# Fitting a nanobody to the helices of FliS

How does a binder cover an oily patch when charged side chains sit right beside it? The site on FliS, a bacterial flagellar export chaperone, poses that problem: its helices present leucines and a tryptophan alongside arginines and a lysine.

Target sequence: MKGIKTYKEHSVSVSSNEELVLRLFEKSIVSLWEAHGYLQAEDKRSAVHPMQLSRKIFSELLACLDHDEGGELTENLHGLYLWIIREISRSGFEGDADRLEKAIEVAQSIYDGFKEAFSPQEP

Starting nanobody: DVQLVESGGGLVQPGGSLRLSCAASGDLSGIIEIGWYRQAPGKQRELVATIIGGVYIDYADSVKGRFTISRDNAKNTVYLQMNSLRPEDTAVYYCNADKVGPGLIFVSYWGQGTLVTVSS

Structure prediction before any mutation:
């Protein structure tokens, strides 16, 4: 909980930016589940587009991190986003739905953390 | 350049415990995943436990509840506490770190391995 507000960096933690981050995560996760379904059906070709979309989204999220204000949280997110991007690519190349599912679980965990942090919760 | 040195392997009876250590040195910037793999004779190398992005921990199903991965950032050391050891845990245990370089090129670094033998 401490440090959650620094996800957005103090200079960009406006409501529209928070909503944009949540929407990007939601779109990427939906796309990854779509790709997962195609991989389970052994249809690697159909998985390409939703995987490319998700990789682009995570690349954008990575680019938005404030590396100059780098705290432990920013460094952890940097590593997690790079890991997710790698696993999306590897799962598509190998046709490995189980690998992709793990990447989705990690993405979901990060999303849940952002969603909790951005909620106007009680004291 | 990353160097990984494992220690703590040995011979132990079933039900026993061992703690493995992996000391990391060199240029540790850009490490996105660090953890433990193992390879039993005649088998492929398999993931045991890993720390992703410094915070997300993943375990192989076969070791959940028995093994615990942890790290000491001050010592740049990753530990694997192995409890309730079984003969099927017999393997060479390798420390692995994945590092991202320029151009999103990923490079894996491996230690020399430490042998764990679980025998009655």

All structures and binding effects here are model predictions, not experimental findings. Residues are numbered sequentially along each chain, rather than by an antibody scheme. Each step makes one or more swaps in the nanobody and is compared with the current lead, initially the starting design.

## Step 1: What does I52Y + G53L + L104Y do?

Prediction: The trio impairs binding. In the lead, CDR2's I52 packs against the target's L80 and W83, while its neighbor G53 and CDR3's L104 only graze FliS. All three swaps add bulk, so crowding is plausible, but the variant has no reliable pose to confirm it.

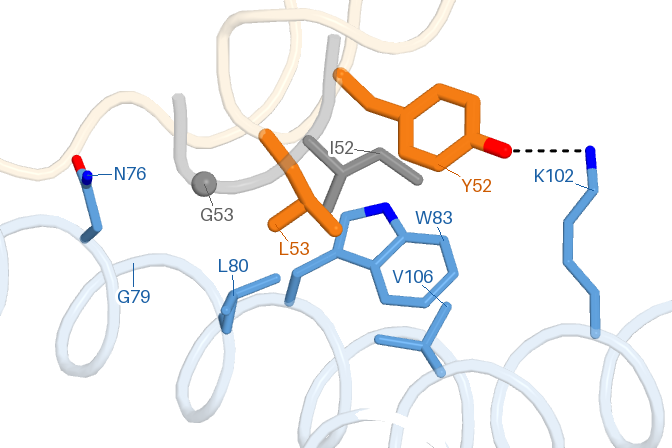
G53L and I52Y near FliS N76, L80 and W83, with old side chains in gray, new ones in orange and target residues in blue. Only one of the repeated predictions is pictured each time, with dashes for its possible hydrogen bonds; the text counts only contacts that most of the models share.

## Step 2: How does I32E + E33T fare?

Prediction: Binding weakens. In CDR1, I32 rests on the target's G79, L82 and W83, while E33 hydrogen-bonds to W83 and forms a salt bridge with R86. No dependable pose emerges. The pair may put charge on an oily surface while removing it from beside the arginine.

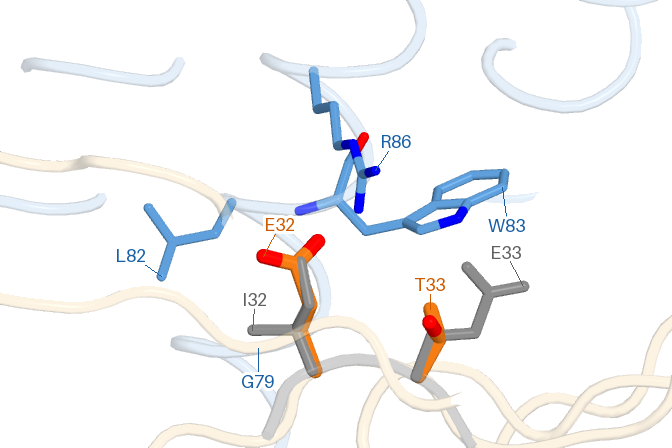
I32E and E33T with FliS G79, L82, W83 and R86.

## Step 3: What comes of D58F + F106I?

Prediction: These swaps are deleterious. CDR2's D58 forms a salt bridge with the target's K102, and CDR3's F106 lies against R86. The variant gives up both a charge pair and a flat ring suited to arginine. Its placement is uncertain, and either loss could matter.

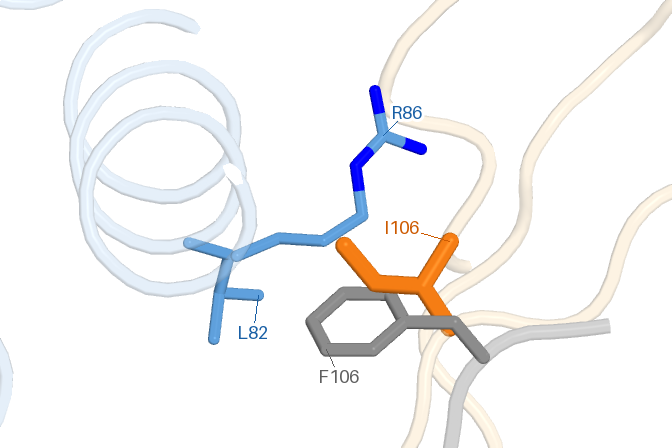
F106I, overlaid on the earlier pose, with FliS L82 and R86.

## Step 4: What about Y56S + D58S + V100I?

Prediction: The combination weakens binding. CDR2's Y56 covers the target's V106 and S109, D58 meets K102, and CDR3's V100 touches L82. The two serines may be too short to keep those contacts, though the model cannot place this variant with confidence.

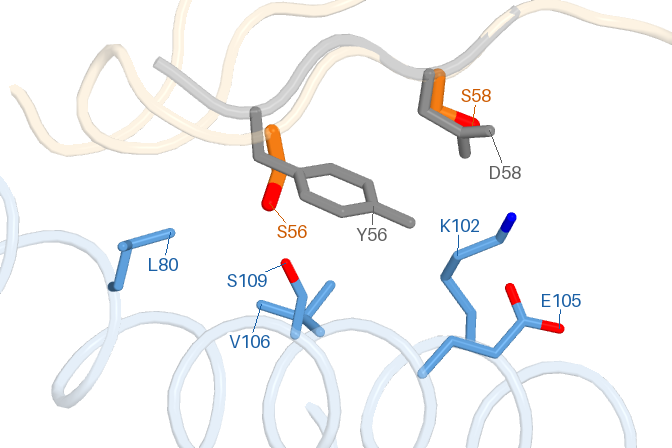
Y56S and D58S, overlaid on the earlier pose, with FliS K102, V106 and S109.

## Step 5: Where does G53I + D58E lead?

Prediction: Binding is impaired, and the starting design remains the lead. Isoleucine adds a branched side chain where G53 skims the target's N76, G79 and L80. Glutamate keeps the charge facing K102 but lengthens its reach. With no trustworthy pose, their effects cannot be separated.

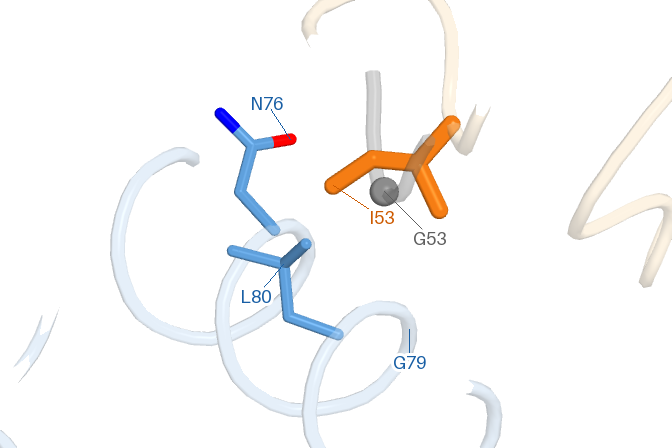
G53I with FliS N76, G79 and L80.

## Step 6: What does D58N do?

Prediction: This swap greatly strengthens binding and becomes the current lead. N58 still packs against the target's K102, but a hydrogen bond replaces the salt bridge. Asparagine is nearly the same size as aspartate, so it may keep the fit while costing less to pull out of water.

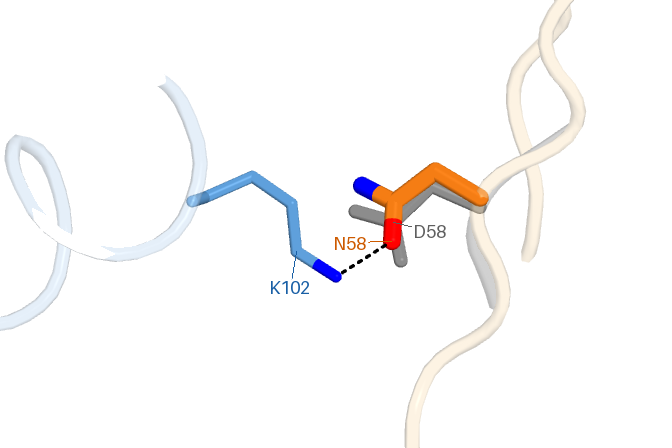
D58N with FliS K102.

## Step 7: How does E33D play out?

Prediction: It is strongly deleterious. Like the glutamate, the shorter D33 packs on and hydrogen-bonds to the target's W83 and forms a salt bridge with R86. The contacts do not explain the drop.

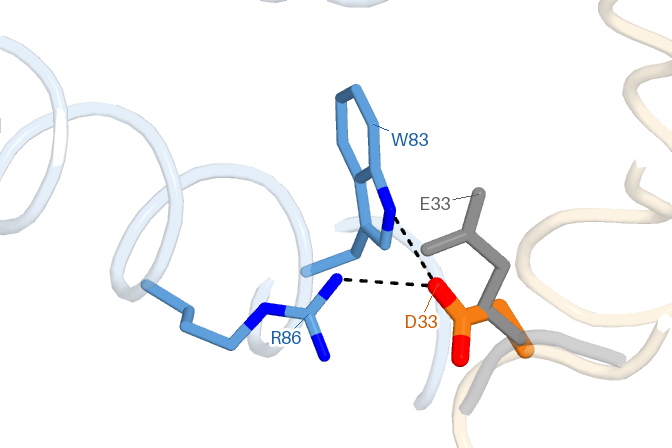
E33D with FliS W83 and R86.

## Step 8: What follows from I52V + G54I?

Prediction: Binding weakens sharply. Valine trims the side chain resting on the target's L80 and W83, while isoleucine replaces a CDR2 glycine that brushes N76. Lost packing or a strained loop could be responsible, but there is no reliable pose to inspect.

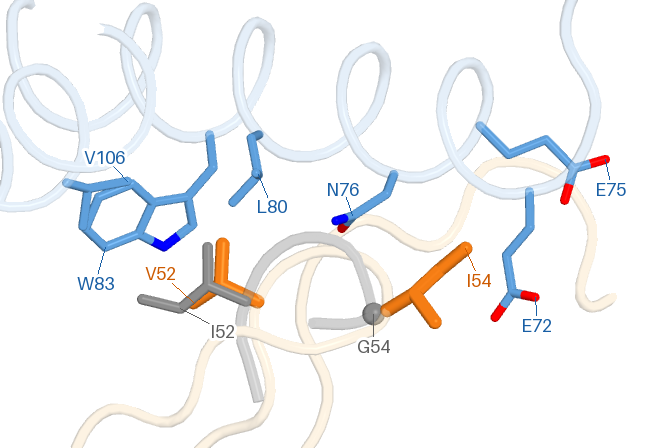
I52V and G54I with FliS N76, L80 and W83.

## Step 9: What happens with I32S + E33Y + V100Y?

Prediction: The set severely impairs binding. Serine removes much of I32's oily surface, and one tyrosine eliminates the charge facing the target's R86. The other enlarges V100, which in this lead only grazes L82. The pose is unresolved, and no single swap can be blamed.

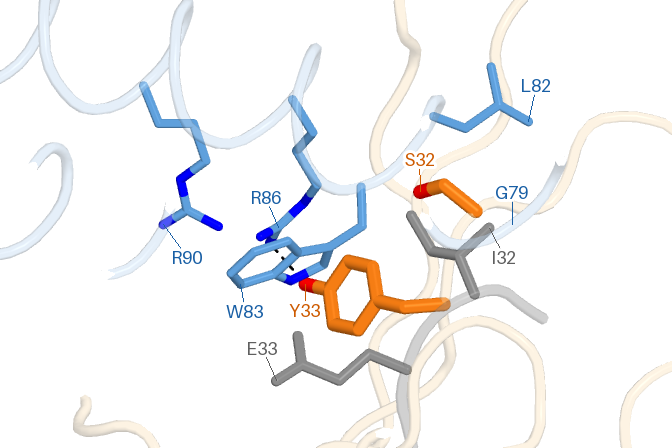
I32S and E33Y with FliS L82, W83 and R86.

## Step 10: How does E33A + I52Y + G54Y compare?

Prediction: Binding is much weaker. Alanine cannot make E33's polar contacts with the target's W83 and R86, and two large rings enter CDR2 near L80 and N76. Either change could disturb the fit, and no convincing pose results.

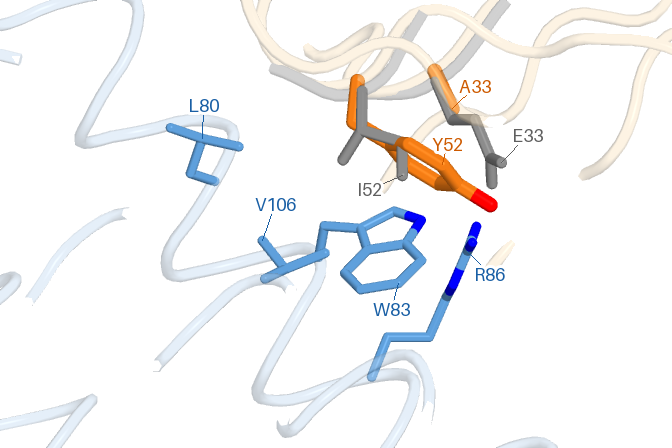
I52Y and E33A, overlaid on the earlier pose, with FliS L80, W83 and R86.

## Step 11: What is the effect of I32Y?

Prediction: This swap markedly weakens binding. Y32 keeps the packing on the target's G79, L82 and W83 and adds a hydrogen bond to R86. However, the binder's E33 loses its salt bridge with R86, V55 leaves the target's L80, and Y56 leaves S109. The larger ring seems to gain one bond by unsettling the wider interface.

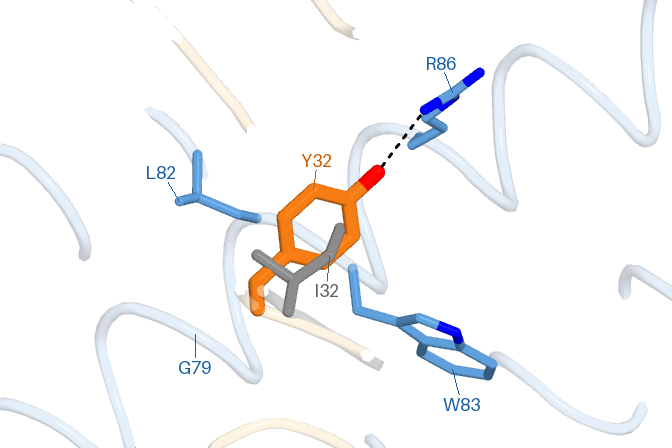
I32Y with FliS G79, L82, W83 and R86.

## Step 12: What does E33D + D98E + V100A do?

Prediction: The trio is beneficial and becomes the current lead. In CDR3, D98 pairs only with the target's R86, whereas the longer E98 reaches both R86 and R90. A100 packs on L82, which valine only grazed, and D33 keeps its contacts with W83 and R86.

The extra salt bridge is a plausible contributor, but it is not tested alone. Since E33D by itself is strongly deleterious in the model, its effect is either outweighed or altered by its companions.

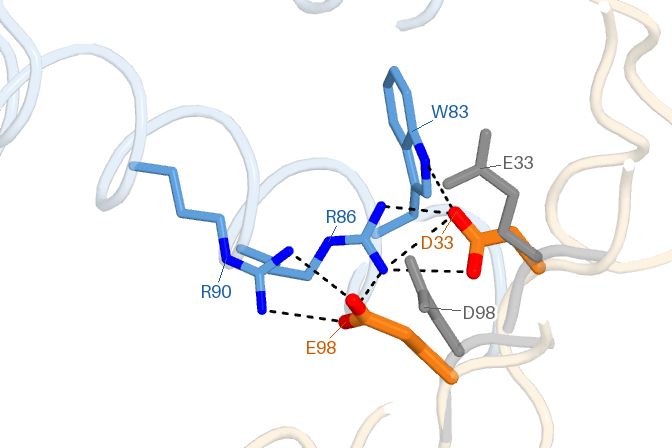
E33D and D98E with FliS W83, R86 and R90.

## Step 13: How does G101L + L104Y fare?

Prediction: Binding improves, and both swaps join the current lead. L104 makes only glancing contact with the target's L82 and I85. Y104 packs against both and hydrogen-bonds to S59, using its ring and its hydroxyl.

CDR3 position 101 has no steady target contact before or after, though leucine could influence the loop's shape. L104Y also appears in step 1, with different partners and the opposite outcome, so its individual effect remains unknown.

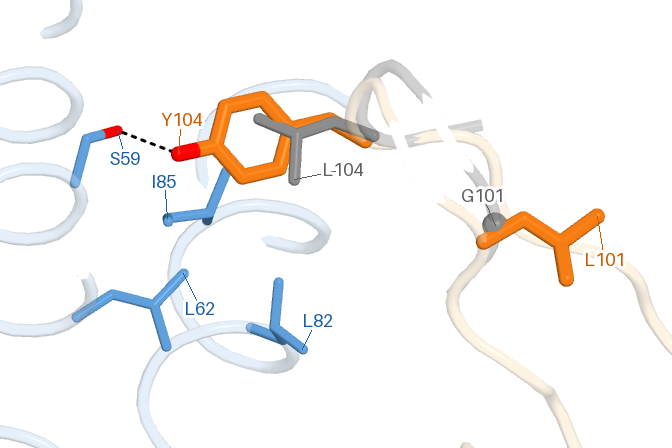
L104Y and G101L with FliS S59, L62, L82 and I85.

## Step 14: What comes of F106N?

Prediction: The swap is highly deleterious. It replaces the ring lying against the target's R86 with a small amide, and the model no longer settles on a pose. Together with step 3, this suggests that the arginine favors an aromatic partner here.

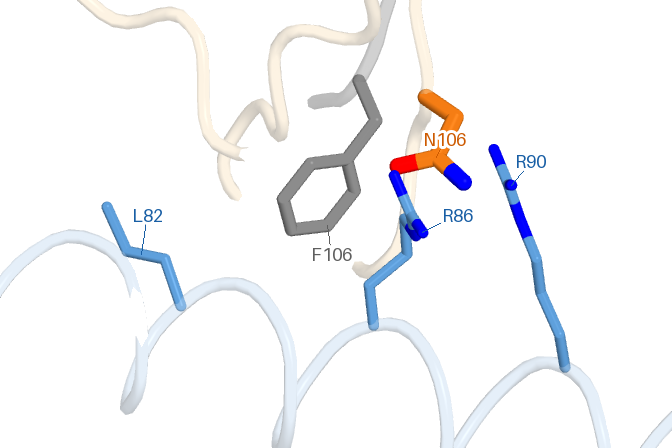
F106N, overlaid on the earlier pose, with FliS L82, R86 and R90.

## Step 15: What about I52Y + Y56D + E98L?

Prediction: Binding is badly impaired. Tyrosine adds bulk at the target's L80 and W83, aspartate brings charge toward oily V106, and leucine cannot form salt bridges with R86 or R90. Any of these could contribute, and the variant's placement is uncertain.

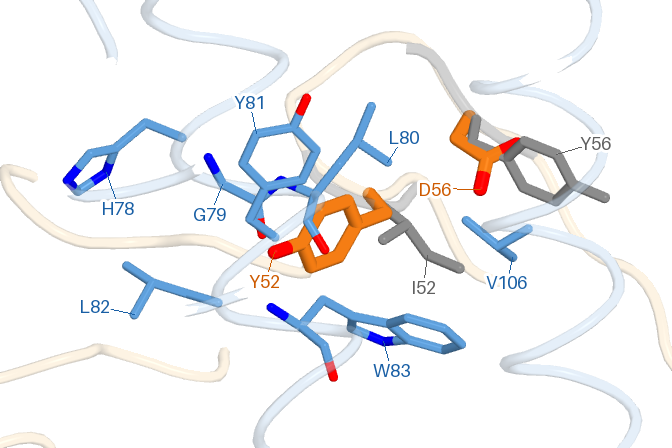
I52Y and Y56D, overlaid on the earlier pose, with FliS L80, W83 and V106.

## Step 16: What does G53H do?

Prediction: It weakens binding. Where glycine only skims the surface, H53 packs on the target's N76 and G79 and hydrogen-bonds to the backbone of E75. The binder's Y56 gains packing on L80 and I110 and a hydrogen bond to S109, but I52 loses touch with L80. That rearrangement may cost more than the new contacts repay.

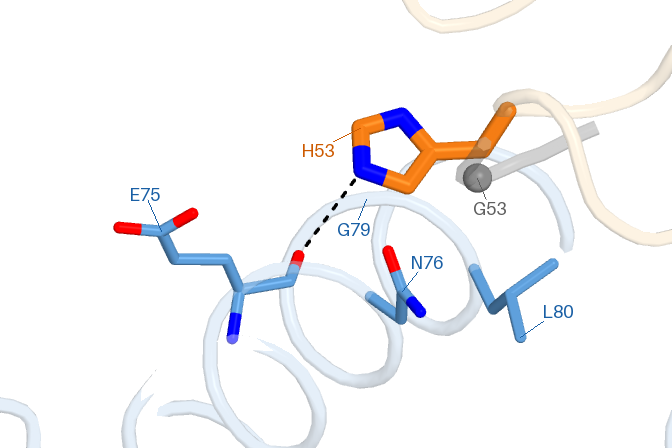
G53H with FliS E75, N76, G79 and L80.

## What FliS wants from a binder

The best design comes from step 13 and carries E33D + N-for-D at position 58 (D58N) + D98E + V100A + G101L + L104Y. It is predicted to bind far better than the start, with a confidently modelled interface.

Final nanobody: DVQLVESGGGLVQPGGSLRLSCAASGDLSGIIDIGWYRQAPGKQRELVATIIGGVYINYADSVKGRFTISRDNAKNTVYLQMNSLRPEDTAVYYCNAEKALPGYIFVSYWGQGTLVTVSS

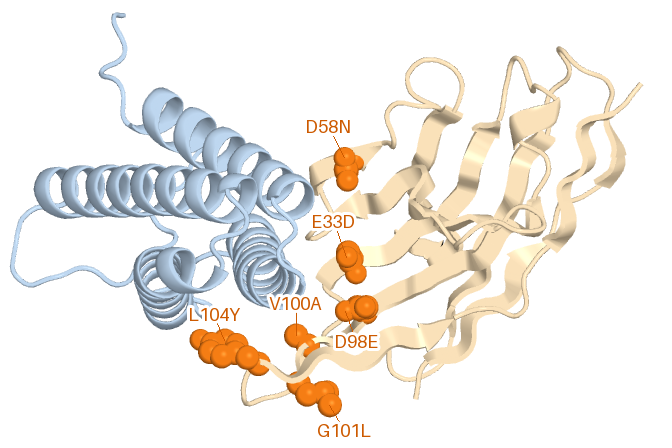
The final complex, with FliS in pale blue, the nanobody in pale orange and side chains that differ from the start as orange spheres.

The predictions favor medium-sized oily side chains around the target's L80, L82 and W83, supplied by the binder's I32 and I52. Nearby, the binder's V55 covers N76 and L80, a small A100 meets L82, and Y104 spans L82 and I85 while bonding to S59. The binder's Y56 covers the target's V106 and S109.

At the target's R86, the favored design offers acids at 33 and 98 and an aromatic ring at 106, with E98 long enough to reach R90 too. At the target's K102, neutral N58 is preferred to aspartate.

The clearest things to avoid are tyrosine at binder position 32, asparagine at 106, and E33D on its own. Every variant that replaces I52, G53 or G54 is also predicted to weaken binding, although only G53H is tested alone. Across this site, a new contact is worth judging by what it displaces.